Binder mutations against a YjbQ family protein from Thermoprotei

The binder covers a largely helical surface of its target, a YjbQ family protein from Thermoprotei. Two helical stretches present a mix of hydrophobic and polar side chains, with a short piece of strand and some loop residues completing the site.

Target sequence: MNERVKTIRLLTYGPGKLFEITSHIACQAKEIKNGVIHVFSKGSTGALVIIPKDHVENFERSLWDLLPVYGWEHPGNAYAHLRSTLIGTSLLILVKNGEPLLPENHGVYFIENQPANRRERKIILITREE

Starting minibinder, 70 residues: SNREEAAEVARQVLRIIREEHAAWEDEARRIYRSIRRFYELKDPIGLSETIRERLAATLDALAEELEALQ

Modelled complex:
């Protein structure tokens, strides 16, 4: 068994902004020939998604329609927690010949669902060689 | 499986709502409608097929959970 753990640290702003981490994934993929990379957003309010790179701006605008931040009985981060739960907070990415197996013109993105100004977010990569 | 995963996601959504809202059943139905509306916004939101499939399965699971509350 050959596992490696790497932590990506991002400074984010939000809410509703995407941050590309494709290059971090690619760097880890180069260290193995074949295998998997498990990607985890640490915490309950950030999410992970693989989408076409040219869809990012539309996705960001549409996030505001997914569970409005206003109208909660007890104001807090429930909308961010729900968004993250619905979209997902982990990914499994296959690696073939040192390359992450992604659809053409897709990127891997972290979603900042909370209001943030230079907030540190941790994304954990667990790389397992086949 | 996708079905088992969607059921777990639906239960997590309801748990979050229950923790945040005393009258959570009405809120859960409102949230279900909000998610459904978001799902129906296809072209402007740039969702990948995987995300759309996840949302569709989650909406089905939520409907089942909400129906069971009767």
């Amino acid at each position: 068994m050959n596992e490696r753990v790497k932590t990506i640290r991002l400074l984010t702003y939000g809410p509703g902004k995407l941050f590309e981490i494709t290059s971090h994934i690619a760097c880890q993929a180069k260290e193995i020939k074949n295998g998997v990379i498990h990607v985890f957003s640490k915490g309950s309010t950030g999410a992970l998604v693989i989408i076409p790179k040219d869809h990012v701006e539309n996705f960001e605008r549409s996030l505001w329609d997914l569970l409005p931040v206003y109208g909660w009985e007890h104001p807090g981060n429930a909308y961010a927690h729900l968004r993250s739960t619905l979209i997902g907070t982990s990914l499994l990415i296959l690696v073939k010949n040192g390359e992450p197996l992604l659809p053409e013109n897709h990127g891997v993105y972290f979603i900042e669902n909370q209001p943030a100004n230079r907030r540190e977010r941790k994304i954990i990569l667990i790389t397992r060689e086949e | 499986s996708n079905r088992e995963e969607a059921a777990e996601v639906a239960r997590q959504v309801l748990r979050i709502i229950r923790e945040e809202h005393a009258a959570w059943e009405d809120e859960a139905r409102r949230i279900y409608r909000s998610i459904r509306r978001f799902y129906e916004l296809k072209d402007p939101i740039g969702l990948s097929e995987t995300i759309r499939e996840r949302l569709a399965a989650t909406l089905d699971a939520l409907a089942e959970e909400l129906e069971a509350l009767q």

Every structure here is predicted, and every outcome comes from comparing modelled interfaces, not from measurement. Each mutant is made from the best design so far, called the reference, and is compared with it. Mutations are always in the binder.

1. If the I35T and G46S mutant were made, would it lose grip on the target? Yes, its grip is predicted to loosen. I35T puts a smaller, more polar side chain in helix 2, and G46S replaces a flexible loop glycine. Neither the starting design nor the mutant is placed reliably on the target, so contacts cannot explain the loss.

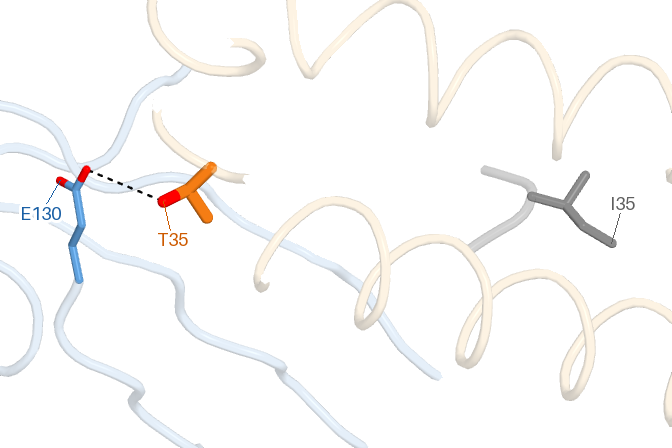
I35T with target E130, the old binder laid onto the new pose; in close-ups the old side chain is gray, the new one orange and target residues blue. These views use one predicted model apiece and draw its polar contacts as dashes; the description keeps to bonds found in a majority of the models.

2. Assume R30F and R54M were introduced. Is binding predicted to drop? Yes, it is. Arginines in helices 2 and 3 give way to hydrophobic side chains, removing positive charge and hydrogen bond donors. The binder's position is uncertain before and after, which leaves the cause open.

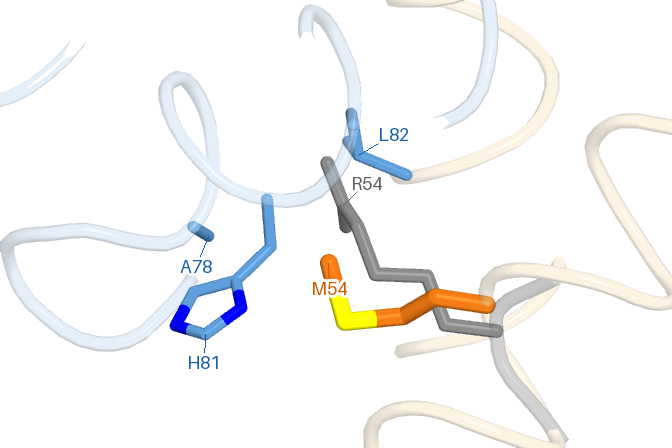
R54M with target A78, H81 and L82, the old binder overlaid on the new pose.

3. Is binding better after I17M and E27F, or not? It is not; the prediction is worse. Helix 1 trades a branched side chain for a flexible one, and helix 2 trades an acid for an aromatic ring. There is still no dependable pose from which to read contacts.

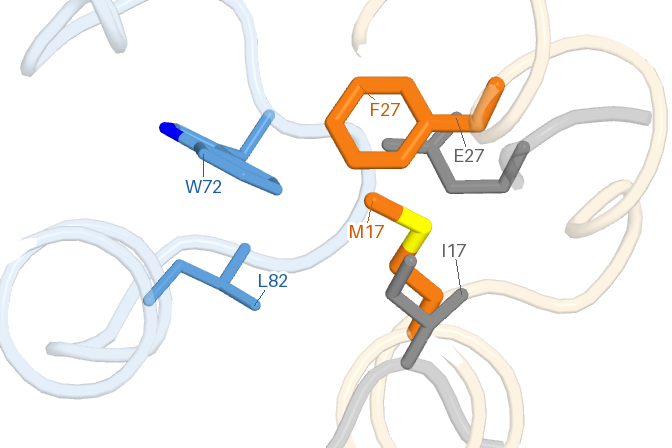
E27F and I17M with target W72 and L82.

4. If the H21I mutant were made, would its hold on the target weaken? Yes, a looser hold is expected. A polar ring in helix 1 becomes a hydrophobic side chain that branches next to the backbone. With neither version docking convincingly, the reason is unclear.

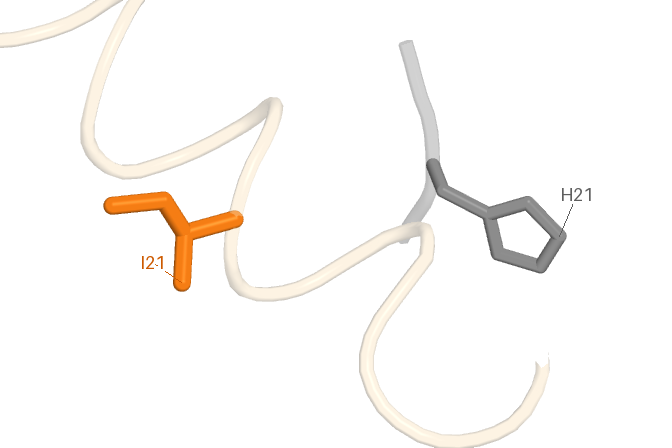
H21I, the old binder laid onto the new pose, with no target residue close enough to draw.

5. Suppose S48V were introduced. Is binding predicted to fall? Yes, it falls in the model, and the starting design remains the reference. Valine removes a hydroxyl from a binder loop and restricts its backbone, but both placements are too doubtful to link this to the target.

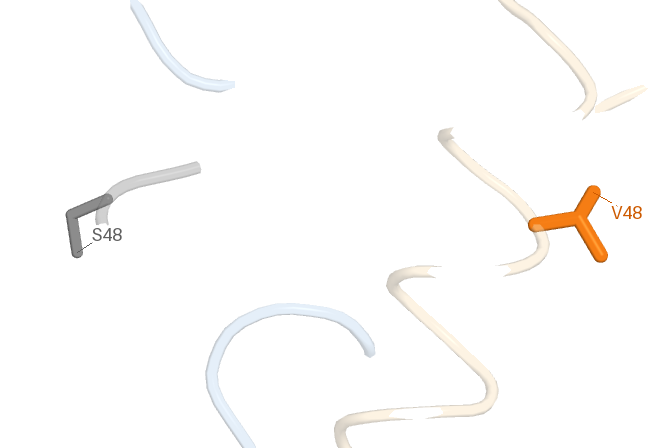
S48V, the old binder overlaid on the new pose, with no target residue in drawing range.

6. Is binding better after W24D, or not? Better, yes, and by a large predicted margin. The binder now takes a well-defined pose, although D24, in a loop, makes no consistent contact with the target. The benefit is therefore probably indirect: aspartate often suits turns, whereas the bulky tryptophan may disturb the loop or favor competing arrangements. W24D is carried forward.

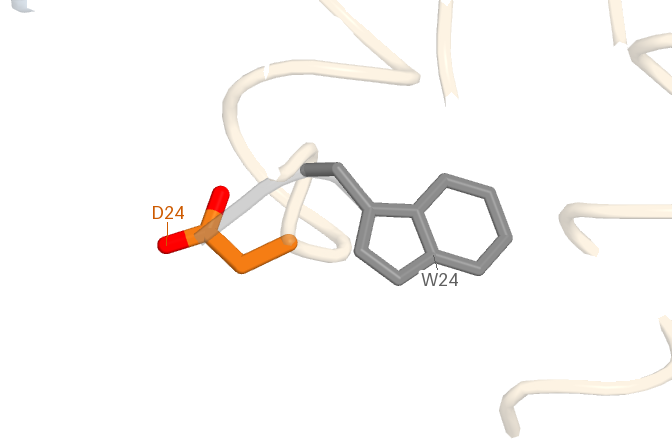
W24D, the old binder laid onto the new pose, with no target residue near enough to show.

7. If the Q12E and P44E mutant were made, would it lose grip? No, its grip is predicted to tighten. Position 12 in helix 1 rests against target T85 as either residue. In helix 2, the backbone of P44 hydrogen bonds to target N58, while E44 only grazes target H55 and N58. These contacts do not explain the gain. Added negative charge or a backbone freed from proline may help, but neither mutation can be credited alone. Both enter the reference.

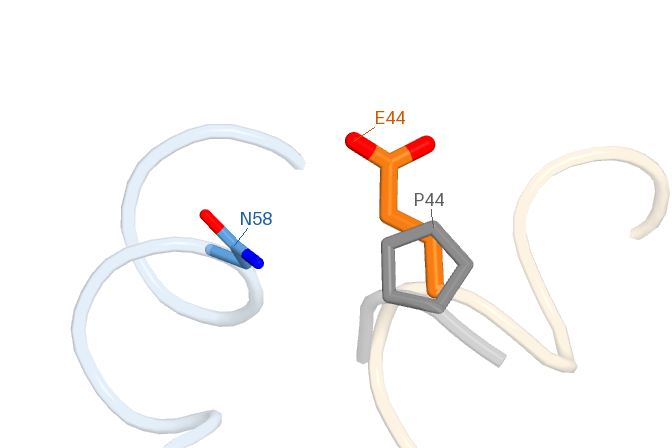
P44E with target N58.

8. Assume F38L were introduced. Is binding predicted to drop? Yes, steeply. F38 in helix 2 lies against target F59, S62 and L66, whereas leucine loses F59 and only brushes the other two. Elsewhere, binder I31 moves from target L67 to Y79, and binder V9 and S34 pick up target L86 and L66, respectively. The ring appears to fill a space that the smaller leucine cannot, and the rearranged contacts do not compensate.

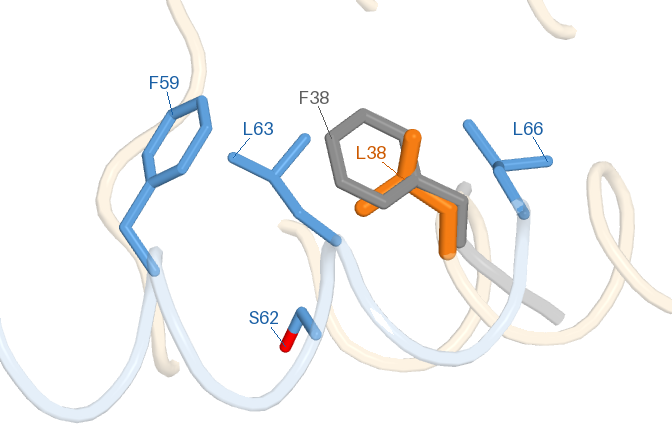
F38L with target F59, S62, L63 and L66.

9. Is binding better after E12Q and I45R, or not? No, it is computed to be far worse. The restored glutamine at 12 keeps only faint contact with target T85. I45 in helix 2 nestles against target N58, F59 and S62; arginine retains only S62, hydrogen bonding to it, and forms a salt bridge with target D65. These polar links may be a poor exchange for covering the F59 ring, though E12Q could share the blame.

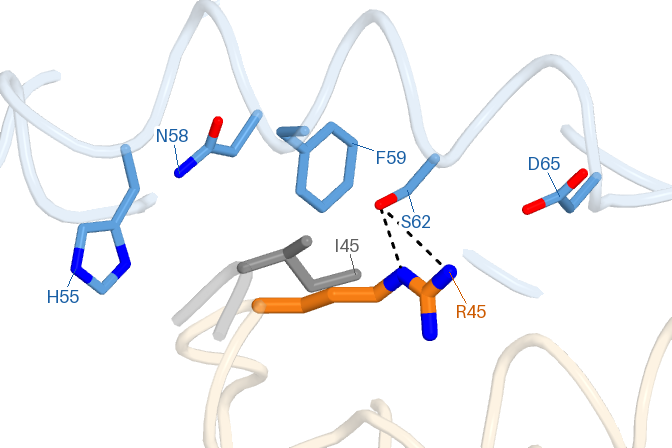
I45R with target H55, N58, F59, S62 and D65.

10. If the V13I mutant were made, would it lose grip on the target? Yes, its modelled grip loosens. Both side chains reach from helix 1 to target L82, T85 and L86, so the contacts show no cause. Valine may already fill the space, leaving little room for another carbon.

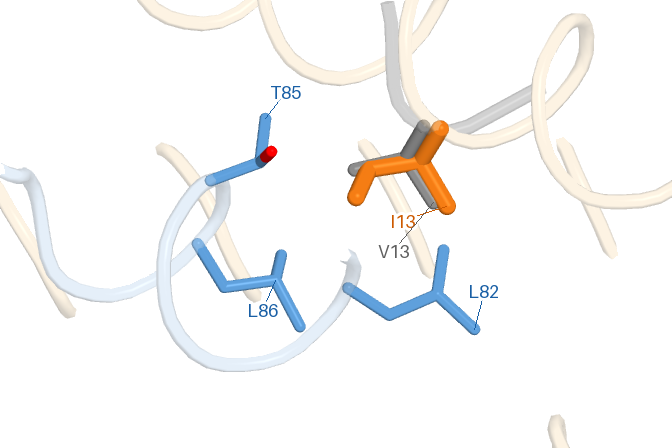
V13I with target L82, T85 and L86.

11. Suppose H21I and D43R were introduced. Is binding expected to drop? Yes, by a lot. In the reference, H21 sits against target W72, A78 and L82, and D43 in helix 2 skims target H55. The mutant can no longer be placed reliably. H21I also does harm by itself in the starting design, making it a suspect, but the charge reversal at 43 may contribute.

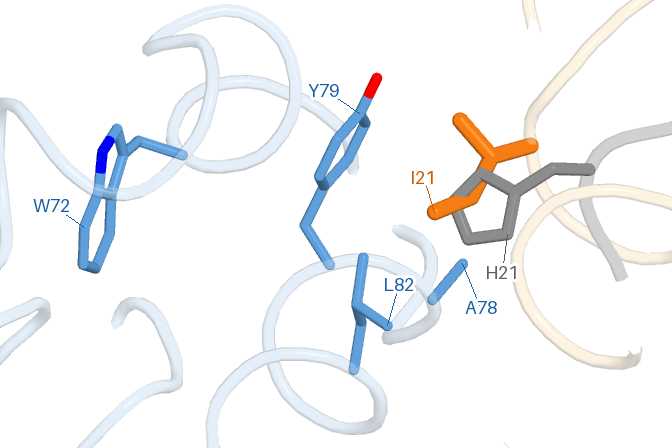
H21I with target W72, A78, Y79 and L82.

12. Is binding better after S34V and I45Y, or not? No, it is predicted to be much worse. Position 34 in helix 2 touches target L67 either way. Y45 keeps target S62 and hydrogen bonds to target D65, but gives up N58 and F59. The binder shifts, separating its I31 from target L67 and its F38 from target F59. As with arginine, a larger side chain with a polar end seems ill suited to 45, although neither mutant isolates that position.

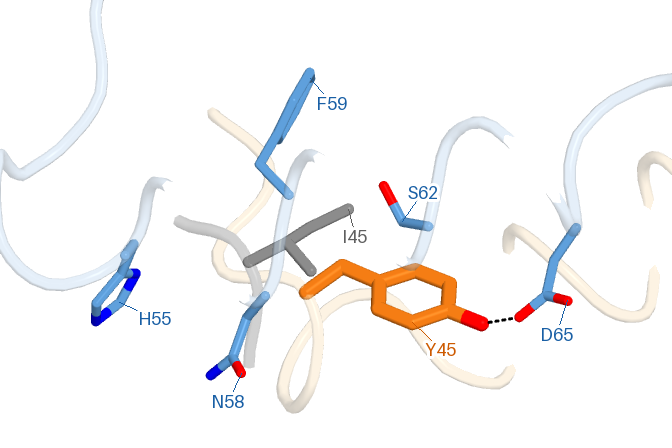
I45Y with target H55, N58, F59, S62 and D65.

13. If the G46I mutant were made, would its hold weaken? Yes, the predicted hold is far weaker. This loop glycine lies at the edge of contact with target I50, I51, P52 and H55, and with isoleucine the pose becomes uncertain. There may be no room for a bulky side chain, or the loop may need backbone angles that glycine adopts most easily.

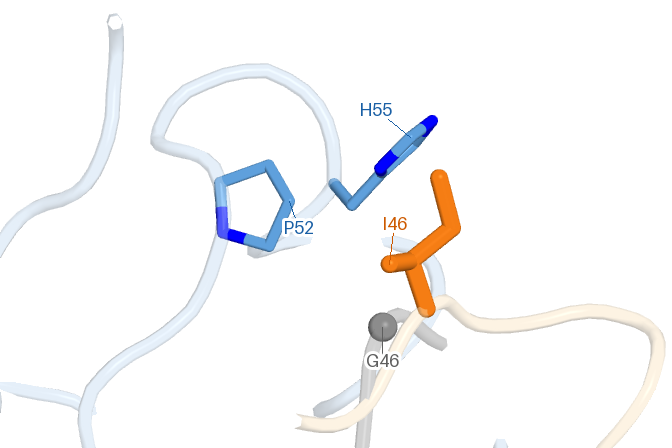
G46I with target P52 and H55.

14. Assume L47Y were introduced. Is binding predicted to drop? Yes, sharply. L47, in the same loop, leans on target F59. Tyrosine leaves that ring and scarcely reaches target I51, while binder V13 loses contact with target T85. The longer, hydroxyl-tipped side chain probably does not fit where leucine sits, and the disturbance seems to spread to helix 1.

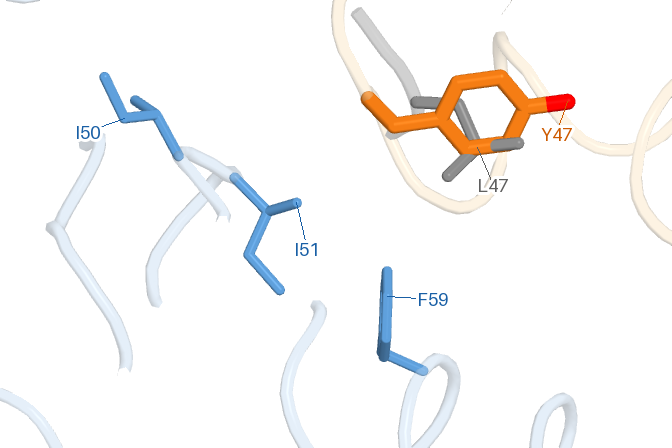
L47Y with target I50, I51 and F59.

15. Is binding better after I16F, or not? No, modelled binding is worse. I16 in helix 1 meets target H81, L82 and T85. Phenylalanine keeps the first two but exchanges T85 for A78, suggesting that a flat ring fits this patch less well than a compact, branched side chain.

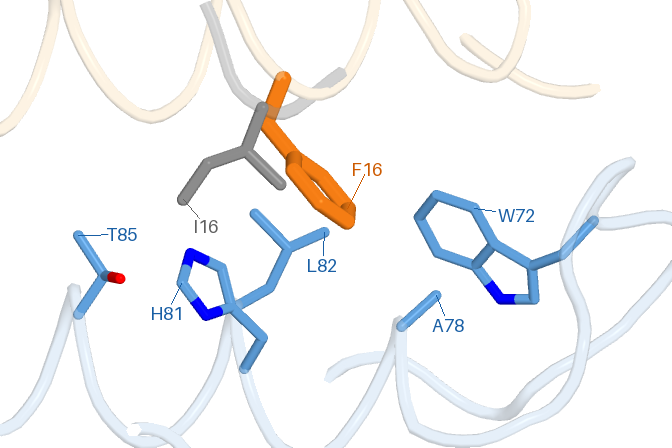
I16F with target W72, A78, H81, L82 and T85.

16. If the H21L mutant were made, would it lose grip on the target? No, a tighter grip is predicted. Histidine contacts target W72, A78 and L82; leucine settles against target H74, A78 and Y79, with a backbone hydrogen bond to H74. Binder I31 also gains target Y79, and the backbone of binder E44 hydrogen bonds to target H55. Since isoleucine fares poorly here in earlier backgrounds, hydrophobicity alone is an unlikely explanation. Leucine branches farther from the backbone, which may suit both the helix and this patch. H21L joins the reference.

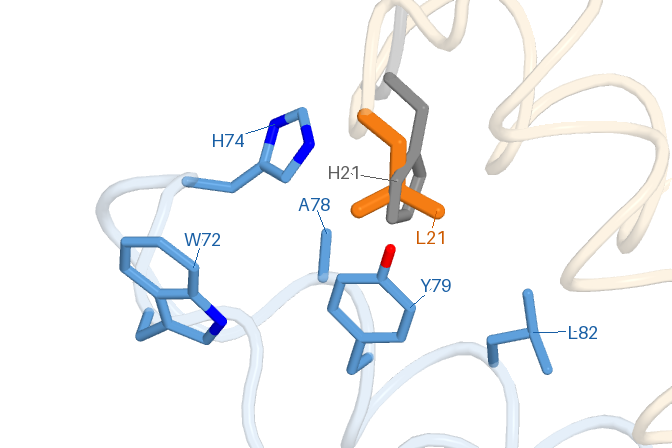
H21L with target W72, H74, A78, Y79 and L82.

17. Suppose E20L and F38W were introduced. Is binding predicted to fall? Yes, it is. In helix 1, E20L exchanges a hydrogen bond to target H81 for contact with target W72. W38 keeps target F59 and S62, adds L66 and I87, and hydrogen bonds to S62. The backbone hydrogen bond of binder E44 moves from target H55 to N58. The lost H81 bond or crowding by tryptophan could outweigh the added contacts, but the two cannot be separated.

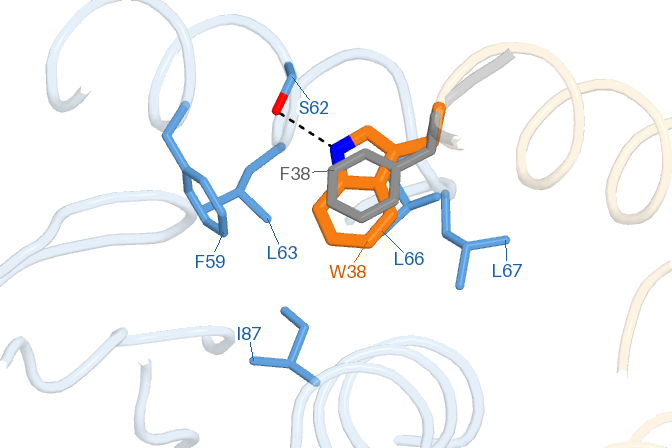
F38W with target F59, S62, L63, L66, L67 and I87.

18. Is binding better after I51W, or not? No, the prediction is far worse. I51 in helix 3 presses against target I87, and tryptophan keeps that contact while adding a hydrogen bond to the same residue's backbone. The contacts do not account for the loss, though the large ring may be hard to accommodate.

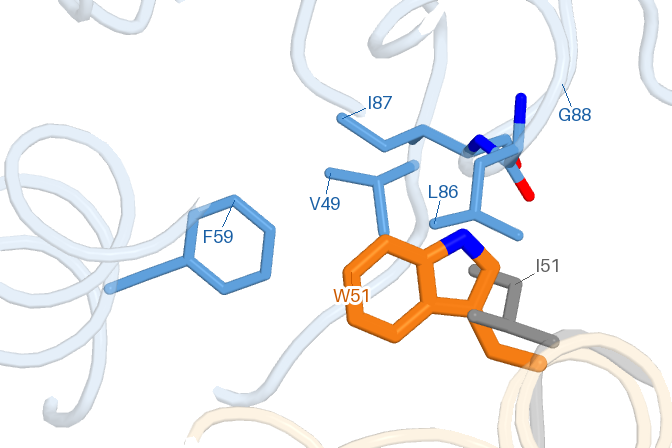
I51W with target V49, F59, L86, I87 and G88.

The best design overall is mutant 16, which carries Q12E, H21L, W24D and P44E and is predicted to bind far better than the start.

Final sequence: SNREEAAEVAREVLRIIREELAADEDEARRIYRSIRRFYELKDEIGLSETIRERLAATLDALAEELEALQ

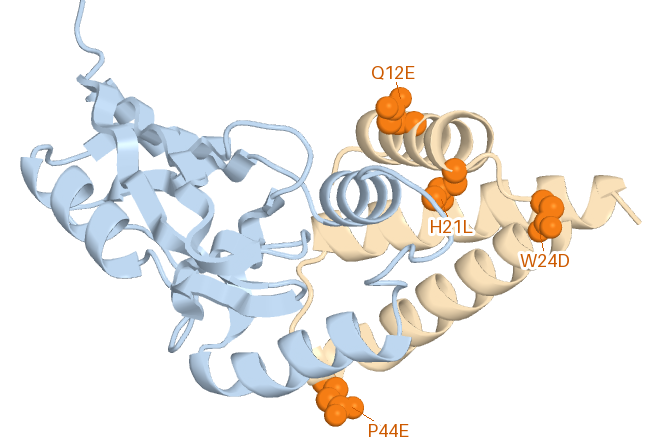
The whole final complex, with the target pale blue, the binder pale orange and side chains that differ from the start as orange spheres.

The predictions favor a binder that covers two hydrophobic patches with closely fitted side chains. Around target F59 and S62, they prefer phenylalanine at binder position 38 and aliphatic residues at 45 and 47, as in I45 and L47. Along target H81 to I87, they prefer the compact, branched V13, I16 and I51. Binder V9, I35, L55 and T58 also line this second patch, though none is varied alone.

Toward target H74, A78 and Y79, the predictions favor leucine at binder position 21, with I31 alongside. Hydrogen bonds complete the modelled interface, running from binder E20 to target H81, from binder E27 to target H74 and Y79, from binder S34 and R54 to the backbones of target L67 and I87, and from the binder E44 backbone to target H55. Their individual worth is untested, and the glutamates at 12 and 44 are supported only as a pair. In the binder's loops, aspartate at 24 and glycine at 46 are preferred despite having little contact with the target.

The predictions argue against added bulk at 13, 16, 46, 47 and 51, a smaller side chain at 38, isoleucine at 21 and tryptophan at 24. They also discourage giving up contact with target F59 in return for a new hydrogen bond or salt bridge.